Fitting an antibody Fv to a nuclear transport factor 2 family protein

The site on this target, a nuclear transport factor 2 family protein from Actinomycetes, offers few large side chains to grip. Its strands are rich in glycine, alanine, serine and threonine, and are flanked by a stretch of helix and proline-bearing loops. The chemical problem is to cover such a surface closely while paying for the water stripped from its hydroxyls and backbone.

Target sequence: MAGSAPPGAAEREVRAIHQRWAEETAAKDLDGLMAHVAEDVVSYEHAGPLGYRGIEEVREICRNGLAASPGPVAWDIPDLTVRVGGDLAVAWGLEHIRSTGADGSTAETWSRGTRVFERRDGGWAMVHQHLSFPLPS

Starting Fv: VH: EVQLVQSGAEVKKPGASVKVSCKASGYTIIAYTIHWVRQAPGQGLEWIGGIHPGRYLKVYRRKFQGRVTMTADTSTSTVYMELSSLRSEDTAVYYCAREGGKGEFDVWGQGTLVTVSS VL: DVQVTQSPSSLSASVGDRVTITCRSSQSIDPSLPLQSISWYLHKPGKAPQLLIYEITNRASGVPDRFSGSGSGTDFTLTISSLQPEDFATYYCMQIWGHWRTFGQGTKVEIK

Predicted structure:
Amino acid sequence: MAGSAPPGAAEREVRAIHQRWAEETAAKDLDGLMAHVAEDVVSYEHAGPLGYRGIEEVREICRNGLAASPGPVAWDIPDLTVRVGGDLAVAWGLEHIRSTGADGSTAETWSRGTRVFERRDGGWAMVHQHLSFPLPS
Amino acid sequence: EVQLVQSGAEVKKPGASVKVSCKASGYTIIAYTIHWVRQAPGQGLEWIGGIHPGRYLKVYRRKFQGRVTMTADTSTSTVYMELSSLRSEDTAVYYCAREGGKGEFDVWGQGTLVTVSS
Amino acid sequence: DVQVTQSPSSLSASVGDRVTITCRSSQSIDPSLPLQSISWYLHKPGKAPQLLIYEITNRASGVPDRFSGSGSGTDFTLTISSLQPEDFATYYCMQIWGHWRTFGQGTKVEIK
């Protein structure tokens, strides 16, 4: 098409996963957050060991993150990029995280995230993520 | 050896602002949160907030939101706390402290006396 | 709003006494979660506060073994098994929860 084409079904599905994650984070819905995470996921996190393997280790990271906010928590990727190639998709962007203290104060942080999805039985699942903060130069 | 060295004492009038510095040595400031704590005369320790430069993190206790700003200059390894619209109740010793791996304050600056008087 | 209350506010004691200071948080601490904890500090006039205990029970480096911490849920205790002359100071507990910190009001330990 001469103009920009609408996103394909795969891109819409991957974007919908990110939208659900934003809603599930706000609801502190840990089970919902894990629904699109592959059993064999590999996660490289901001800190901790060199890597985490399997959905149960990722679940624990998410549980800890949700519990660290006494009040509401919000997560999104305002400028999310999604690229699809066959049965693989990659999504990336700057992640905006807001946590709320017991006194109602808000803590904000930004990080960088890249996530890899595979098409599997039942739809797209995240098989890998890489989350980072900048290191000093 | 990890050290936090703070700027010298300040005397301010009500309504002014004060900016206290906390210079770190022996570690890289972008890897740790620095917290600010104060003690007014005859009072206990009071947490103000914290900054983690590498995570673009700032948190302010609600009591101080709107009056406190924390910044960092990684090129000089220095963190700043600025408190505006000063009142006599803001007279206190202000400390910076580094957050250790378990969230404890493991290293403290020597303190900066800020006196607010007319 | 989180409240952290120490008891007593002050006490008088003699060298050699066993001293117990209690810290109560309005929120229950789950130590299986990271950054949910209690730490203890010693503060003398004219000096910076000094870390004594972190993660409820762990002594910081260089802290004598007469200092011990205990507790769970909402109730935590600092014990000095045999008070020494250098221990006359004000003691603070601090609640840790994620990015947030809340000090107790302090307990002044004075010579009798």

All structures and changes in binding described here come from computation, and none has been measured. Binder residues carry the prefix H: for the heavy chain or L: for the light chain, and residues without a prefix belong to the target. Numbering runs sequentially along each chain. Each variant is made from the best design so far and compared with it.

1. Variant H:K58N is predicted to bind about as well as the starting design. The lysine, in CDR-H2, only grazes Thr106, Ala107 and Glu108, and asparagine does the same, while neighbouring H:Leu57 picks up contact with Ala107. The positive charge seems to contribute little, despite the nearby glutamate. The starting design stays.

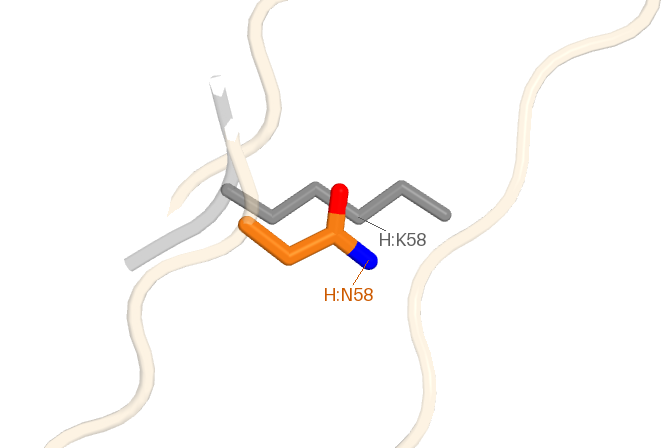
H:K58N is shown with the old side chain in gray and the new one in orange; target residues are blue in the close-ups, but none is near enough to be drawn here. In every panel, a dashed line is a polar contact in that particular model; only those that persist from model to model count as bonds in the text.

2. With H:R55L applied, the predicted hold on the target is essentially unchanged. This CDR-H2 arginine lies against Phe133 and uses its backbone to hydrogen-bond with Thr109 and the backbone of Trp110. Leucine keeps the Phe133 and Thr109 interactions but loses the bond to Trp110, and the contacts of H:Tyr56 with Trp110 and H:Leu57 with Thr109 also lapse. The contacts do not explain why these losses cost so little. The mutation is not kept.

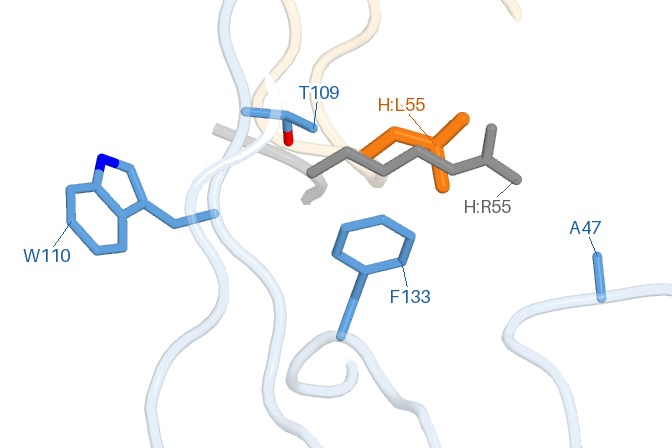
H:R55L is shown with target residues Ala47, Thr109, Trp110 and Phe133.

3. Set against the starting design, H:Y56L ranks about equal in predicted binding. Tyrosine and leucine both rest against Trp110 from this CDR-H2 position, which suggests that a nonpolar surface is sufficient and that neither ring nor hydroxyl is essential. Tyrosine stays.

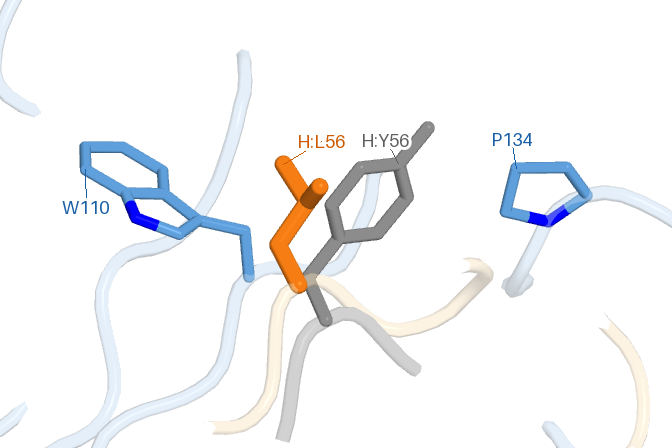
H:Y56L is shown with target residues Trp110 and Pro134.

4. If L:H99E is made, the variant is expected to match the starting design as a binder. The CDR-L3 histidine touches Ala107, and so does glutamate. An alanine methyl group offers only van der Waals contact, which either side chain can apparently supply. Histidine is retained.

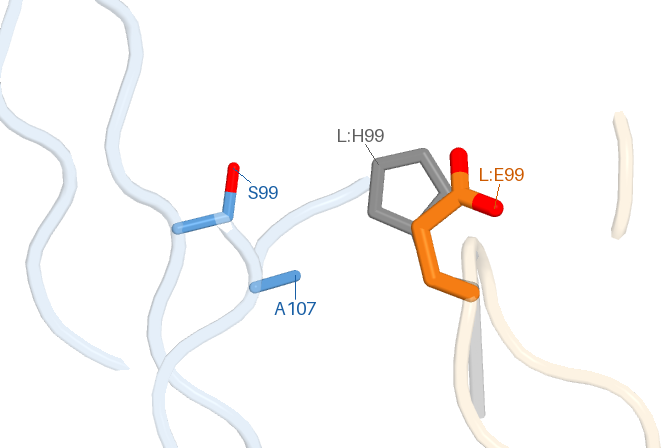
L:H99E is shown with target residues Ser99 and Ala107.

5. Modelling suggests that with L:L35W the binder gains affinity. Leucine at this CDR-L1 position makes no lasting contact with the target, whereas tryptophan reaches Ala67 and Ala68 on the helix. In exchange, L:Leu33 leaves Ala67, L:Pro34 leaves Asn64, and L:Trp97 loses its hydrogen bond to the Ala67 backbone. Adjacent alanines make a low, nonpolar patch well suited to a broad indole, and covering it probably outweighs those losses. This becomes the best design so far.

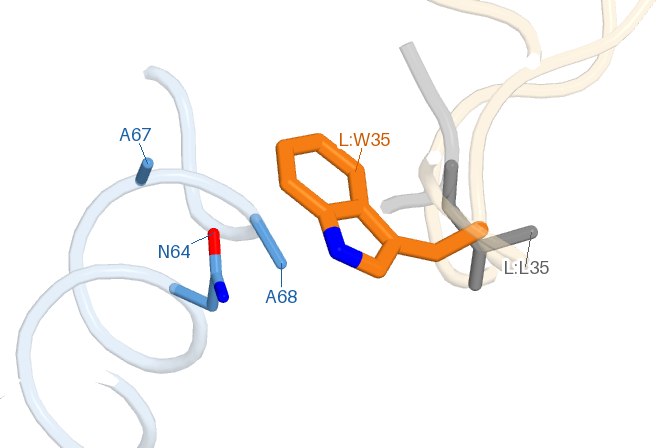
L:L35W is shown with target residues Asn64, Ala67 and Ala68.

6. Variant H:L57F behaves in the model as the equal of the best design so far. The CDR-H2 leucine sits against Thr109, and phenylalanine spans both Thr109 and Ala107. The added contact may be too superficial to matter, and the mutation is not carried forward.

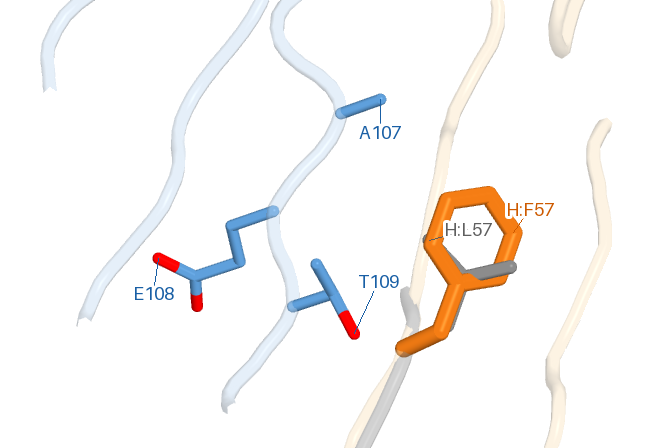
H:L57F is shown with target residues Ala107, Glu108 and Thr109.

7. When H:L57Y + L:L33E is applied, binding is expected to stay much as it is. Tyrosine keeps the leucine's contact with Thr109. In CDR-L1, L:Leu33 merely brushes Asn64, while the glutamate replacing it forms a salt bridge with Arg63 but also approaches the negative charge of Glu60. Attraction and repulsion may cancel, though the effects of the two mutations cannot be separated. Neither is kept.

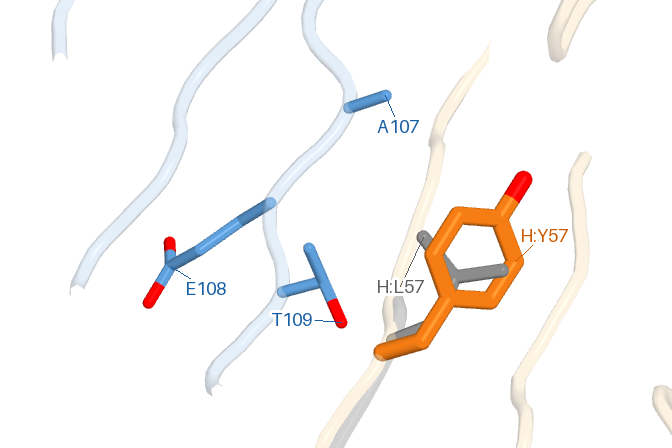
H:L57Y is shown with target residues Ala107, Glu108 and Thr109.

8. Compared with the best design so far, H:I30L + H:H52N ranks higher for predicted binding. Leucine in CDR-H1 meets Pro136 as isoleucine does, and neither histidine nor asparagine at H:52, in CDR-H2, holds a steady contact with the target. The differences lie elsewhere. H:Tyr60 gains a main-chain hydrogen bond with the Thr106 backbone, and the backbone of H:Arg62 switches partner from Asp103 to Ser105. L:Trp100 gives up its own hydrogen bond to Ser105 and gains contact with Ser69. The heavy chain may be settling more closely along the target strand, but neither mutation can be credited alone. Both are carried forward.

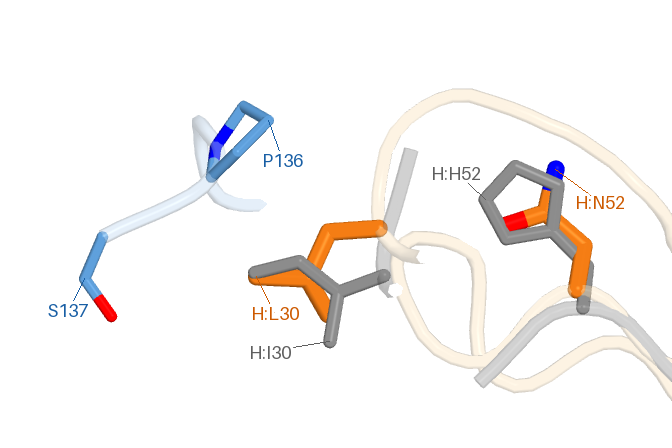
H:I30L + H:H52N is shown with target residues Pro136 and Ser137.

9. If L:W100F goes ahead, the variant is predicted to outperform the best design so far. The CDR-L3 tryptophan lies against Ser69, Ser99, Thr100, Gly101, Ser105, Thr106 and Ala107. Phenylalanine lets go of Ser69 and Ser99 and keeps the rest. Meanwhile L:Val2 comes against Ala102 and Asp103, and L:Trp35 extends its contact to Asn64. A reasonable reading is that the smaller ring fits these strands better and lets the surrounding light chain draw in. The mutation is adopted.

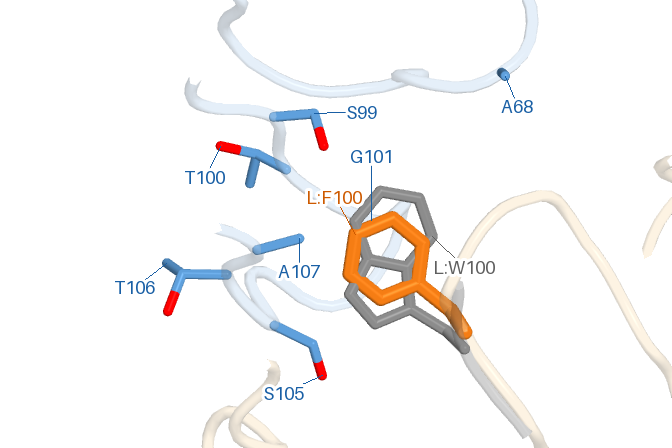
L:W100F is shown with target residues Ala68, Ser99, Thr100, Gly101, Ser105, Thr106 and Ala107.

10. Modelling indicates that with L:L33D + L:W35Y the binder retains its affinity. Aspartate makes fuller contact with Asn64 than the leucine does, and tyrosine keeps Asn64 and Ala68 but lacks the tryptophan's contact with Ala67. Elsewhere H:Thr28 reaches Pro136 and L:Val2 slips off Asp103. Another aromatic ring thus seems able to cover the helix, at least with the aspartate alongside. The pair is set aside.

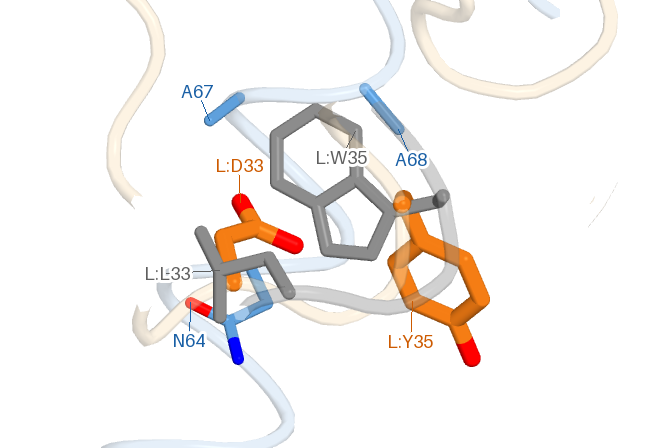
L:L33D + L:W35Y is shown with target residues Asn64, Ala67 and Ala68.

11. Variant L:F100Y is predicted to be a poorer binder. Tyrosine keeps the phenylalanine's packing except at Thr106, and adds hydrogen bonds to the Ser99 side chain and the backbone of Ser99, Thr100 and Gly101. Across the interface, however, H:Leu30 loses Pro136. The new bonds may do no more than repay the cost of desolvating the hydroxyl, and making room for it may shift the whole Fv. Phenylalanine stays.

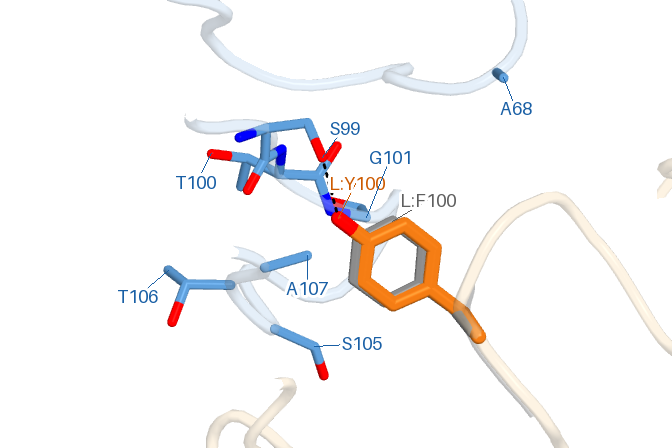
L:F100Y is shown with target residues Ala68, Ser99, Thr100, Gly101, Ser105, Thr106 and Ala107.

12. With H:R55K in place, binding is expected to persist at about the same strength. Lysine reproduces the arginine's backbone hydrogen bonds to Thr109 and Trp110 and its contact with Phe133. Together with the earlier leucine, this suggests that the guanidinium group is dispensable. With nothing gained, arginine remains.

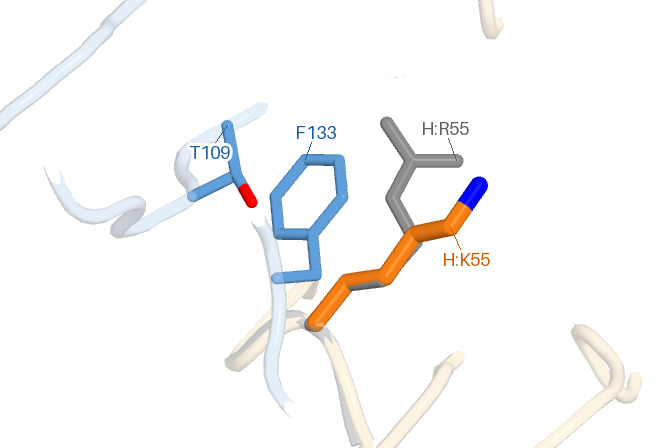
H:R55K is shown with target residues Thr109 and Phe133.

13. Against the best design so far, H:V59I ranks about level in computed binding. This CDR-H2 valine sits on Ala107, as does isoleucine. L:Val2 loses contact with Asp103, and L:Asp1 comes near that like-charged residue. The position appears to accept one more carbon in a side chain that is still nonpolar and β-branched. Valine is retained.

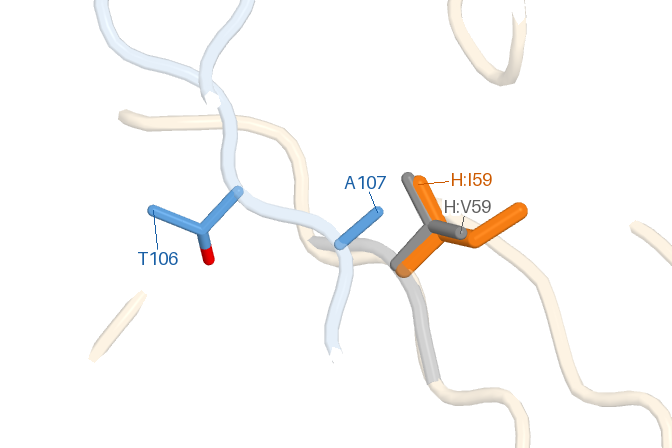
H:V59I is shown with target residues Thr106 and Ala107.

14. If H:V59N is introduced, the best design so far is predicted to remain the better binder. Asparagine still touches Ala107, and L:Val2 again loses Asp103, but that loss also accompanies isoleucine without penalty. The likelier cause is chemical: a polar amide set against a methyl group sheds water and finds no hydrogen-bond partner there. The mutation is dropped.

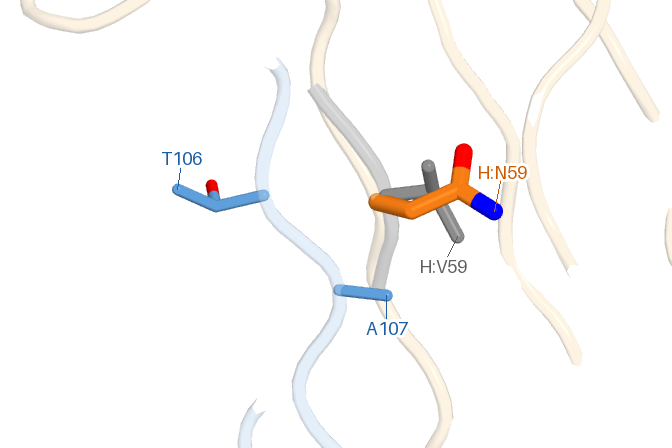
H:V59N is shown with target residues Thr106 and Ala107.

15. Modelling suggests that with H:V59F the binder loses a great deal of affinity. Phenylalanine keeps the valine's contact with Ala107, but H:Arg55 loses its main-chain bond with Trp110 and H:Arg62 no longer rests against Asp103. Losses on both sides of the mutation suggest that the ring is too bulky and wedges this segment away from the target. Valine stays.

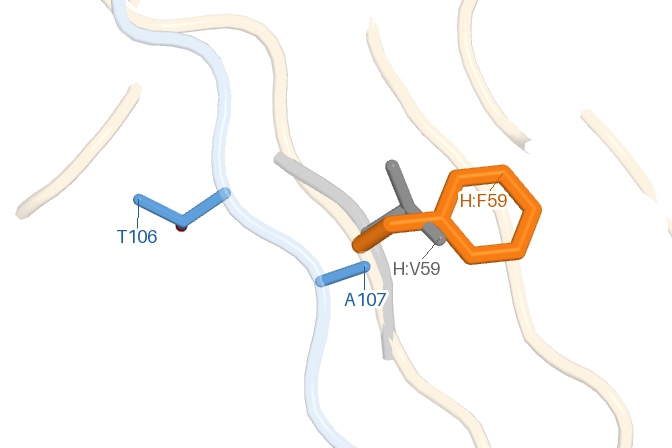
H:V59F is shown with target residues Thr106 and Ala107.

16. Variant H:L57F, now made in the updated background, is predicted to be equivalent to the best design so far. Phenylalanine again adds Ala107 to the leucine's contact with Thr109, while L:Val2 parts from Asp103. A tie in both backgrounds suggests that this position has room for a ring but little use for one. The mutation is not kept.

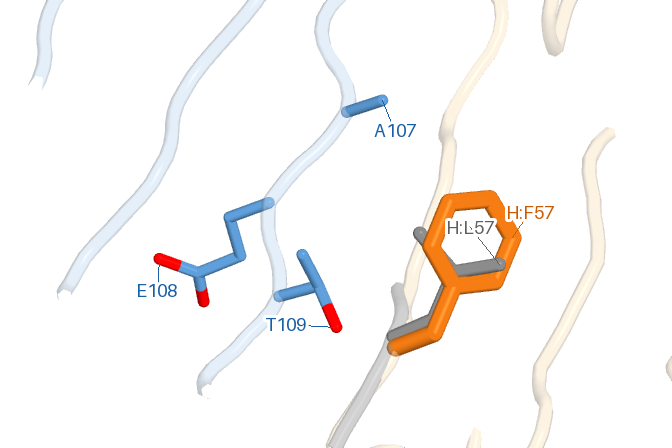
H:L57F is shown with target residues Ala107, Glu108 and Thr109.

The best design overall carries H:I30L + H:H52N + L:L35W + L:W100F. It ranks far above the start in predicted binding, and its interface is modelled with confidence.

Final Fv: VH: EVQLVQSGAEVKKPGASVKVSCKASGYTILAYTIHWVRQAPGQGLEWIGGINPGRYLKVYRRKFQGRVTMTADTSTSTVYMELSSLRSEDTAVYYCAREGGKGEFDVWGQGTLVTVSS VL: DVQVTQSPSSLSASVGDRVTITCRSSQSIDPSLPWQSISWYLHKPGKAPQLLIYEITNRASGVPDRFSGSGSGTDFTLTISSLQPEDFATYYCMQIWGHFRTFGQGTKVEIK

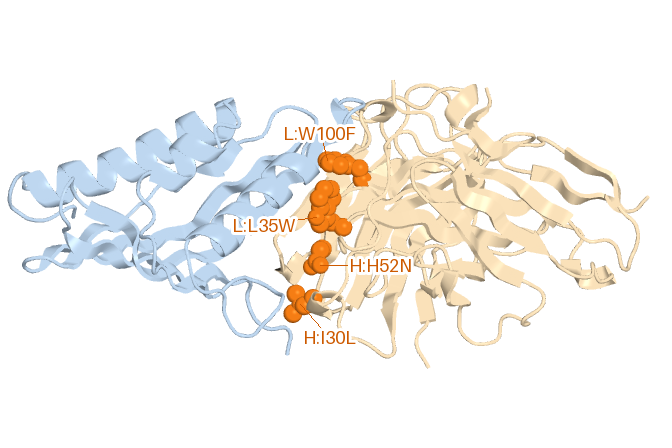
The final complex is shown with the target in pale blue, the binder in pale orange and the side chains that differ from the start as orange spheres.

The predictions favor a binder that pairs its backbone with the target strand, here H:Arg55 with Trp110, H:Lys58 with Glu108 and H:Tyr60 with Thr106. That reliance on main chain may explain why the side chains tried at H:55 through H:58 make little difference. H:59, facing Ala107, is more selective and favors a compact nonpolar residue, valine or isoleucine. Leucine at H:30, against Pro136, and asparagine at H:52 are favored as a pair.

On the light chain, the predictions favor a broad aromatic residue at L:35, over the helix at Asn64, Ala67 and Ala68, and phenylalanine at L:100, over the small residues around Gly101 and Ala107. They argue against an amide or, above all, a bulky ring at H:59, and against tryptophan or tyrosine at L:100. Variants that add charge bring no predicted gain, and the extra hydrogen bonds of tyrosine at L:100 come with a predicted loss. What this target appears to want is intact backbone pairing, flanked by nonpolar side chains of a size that fits.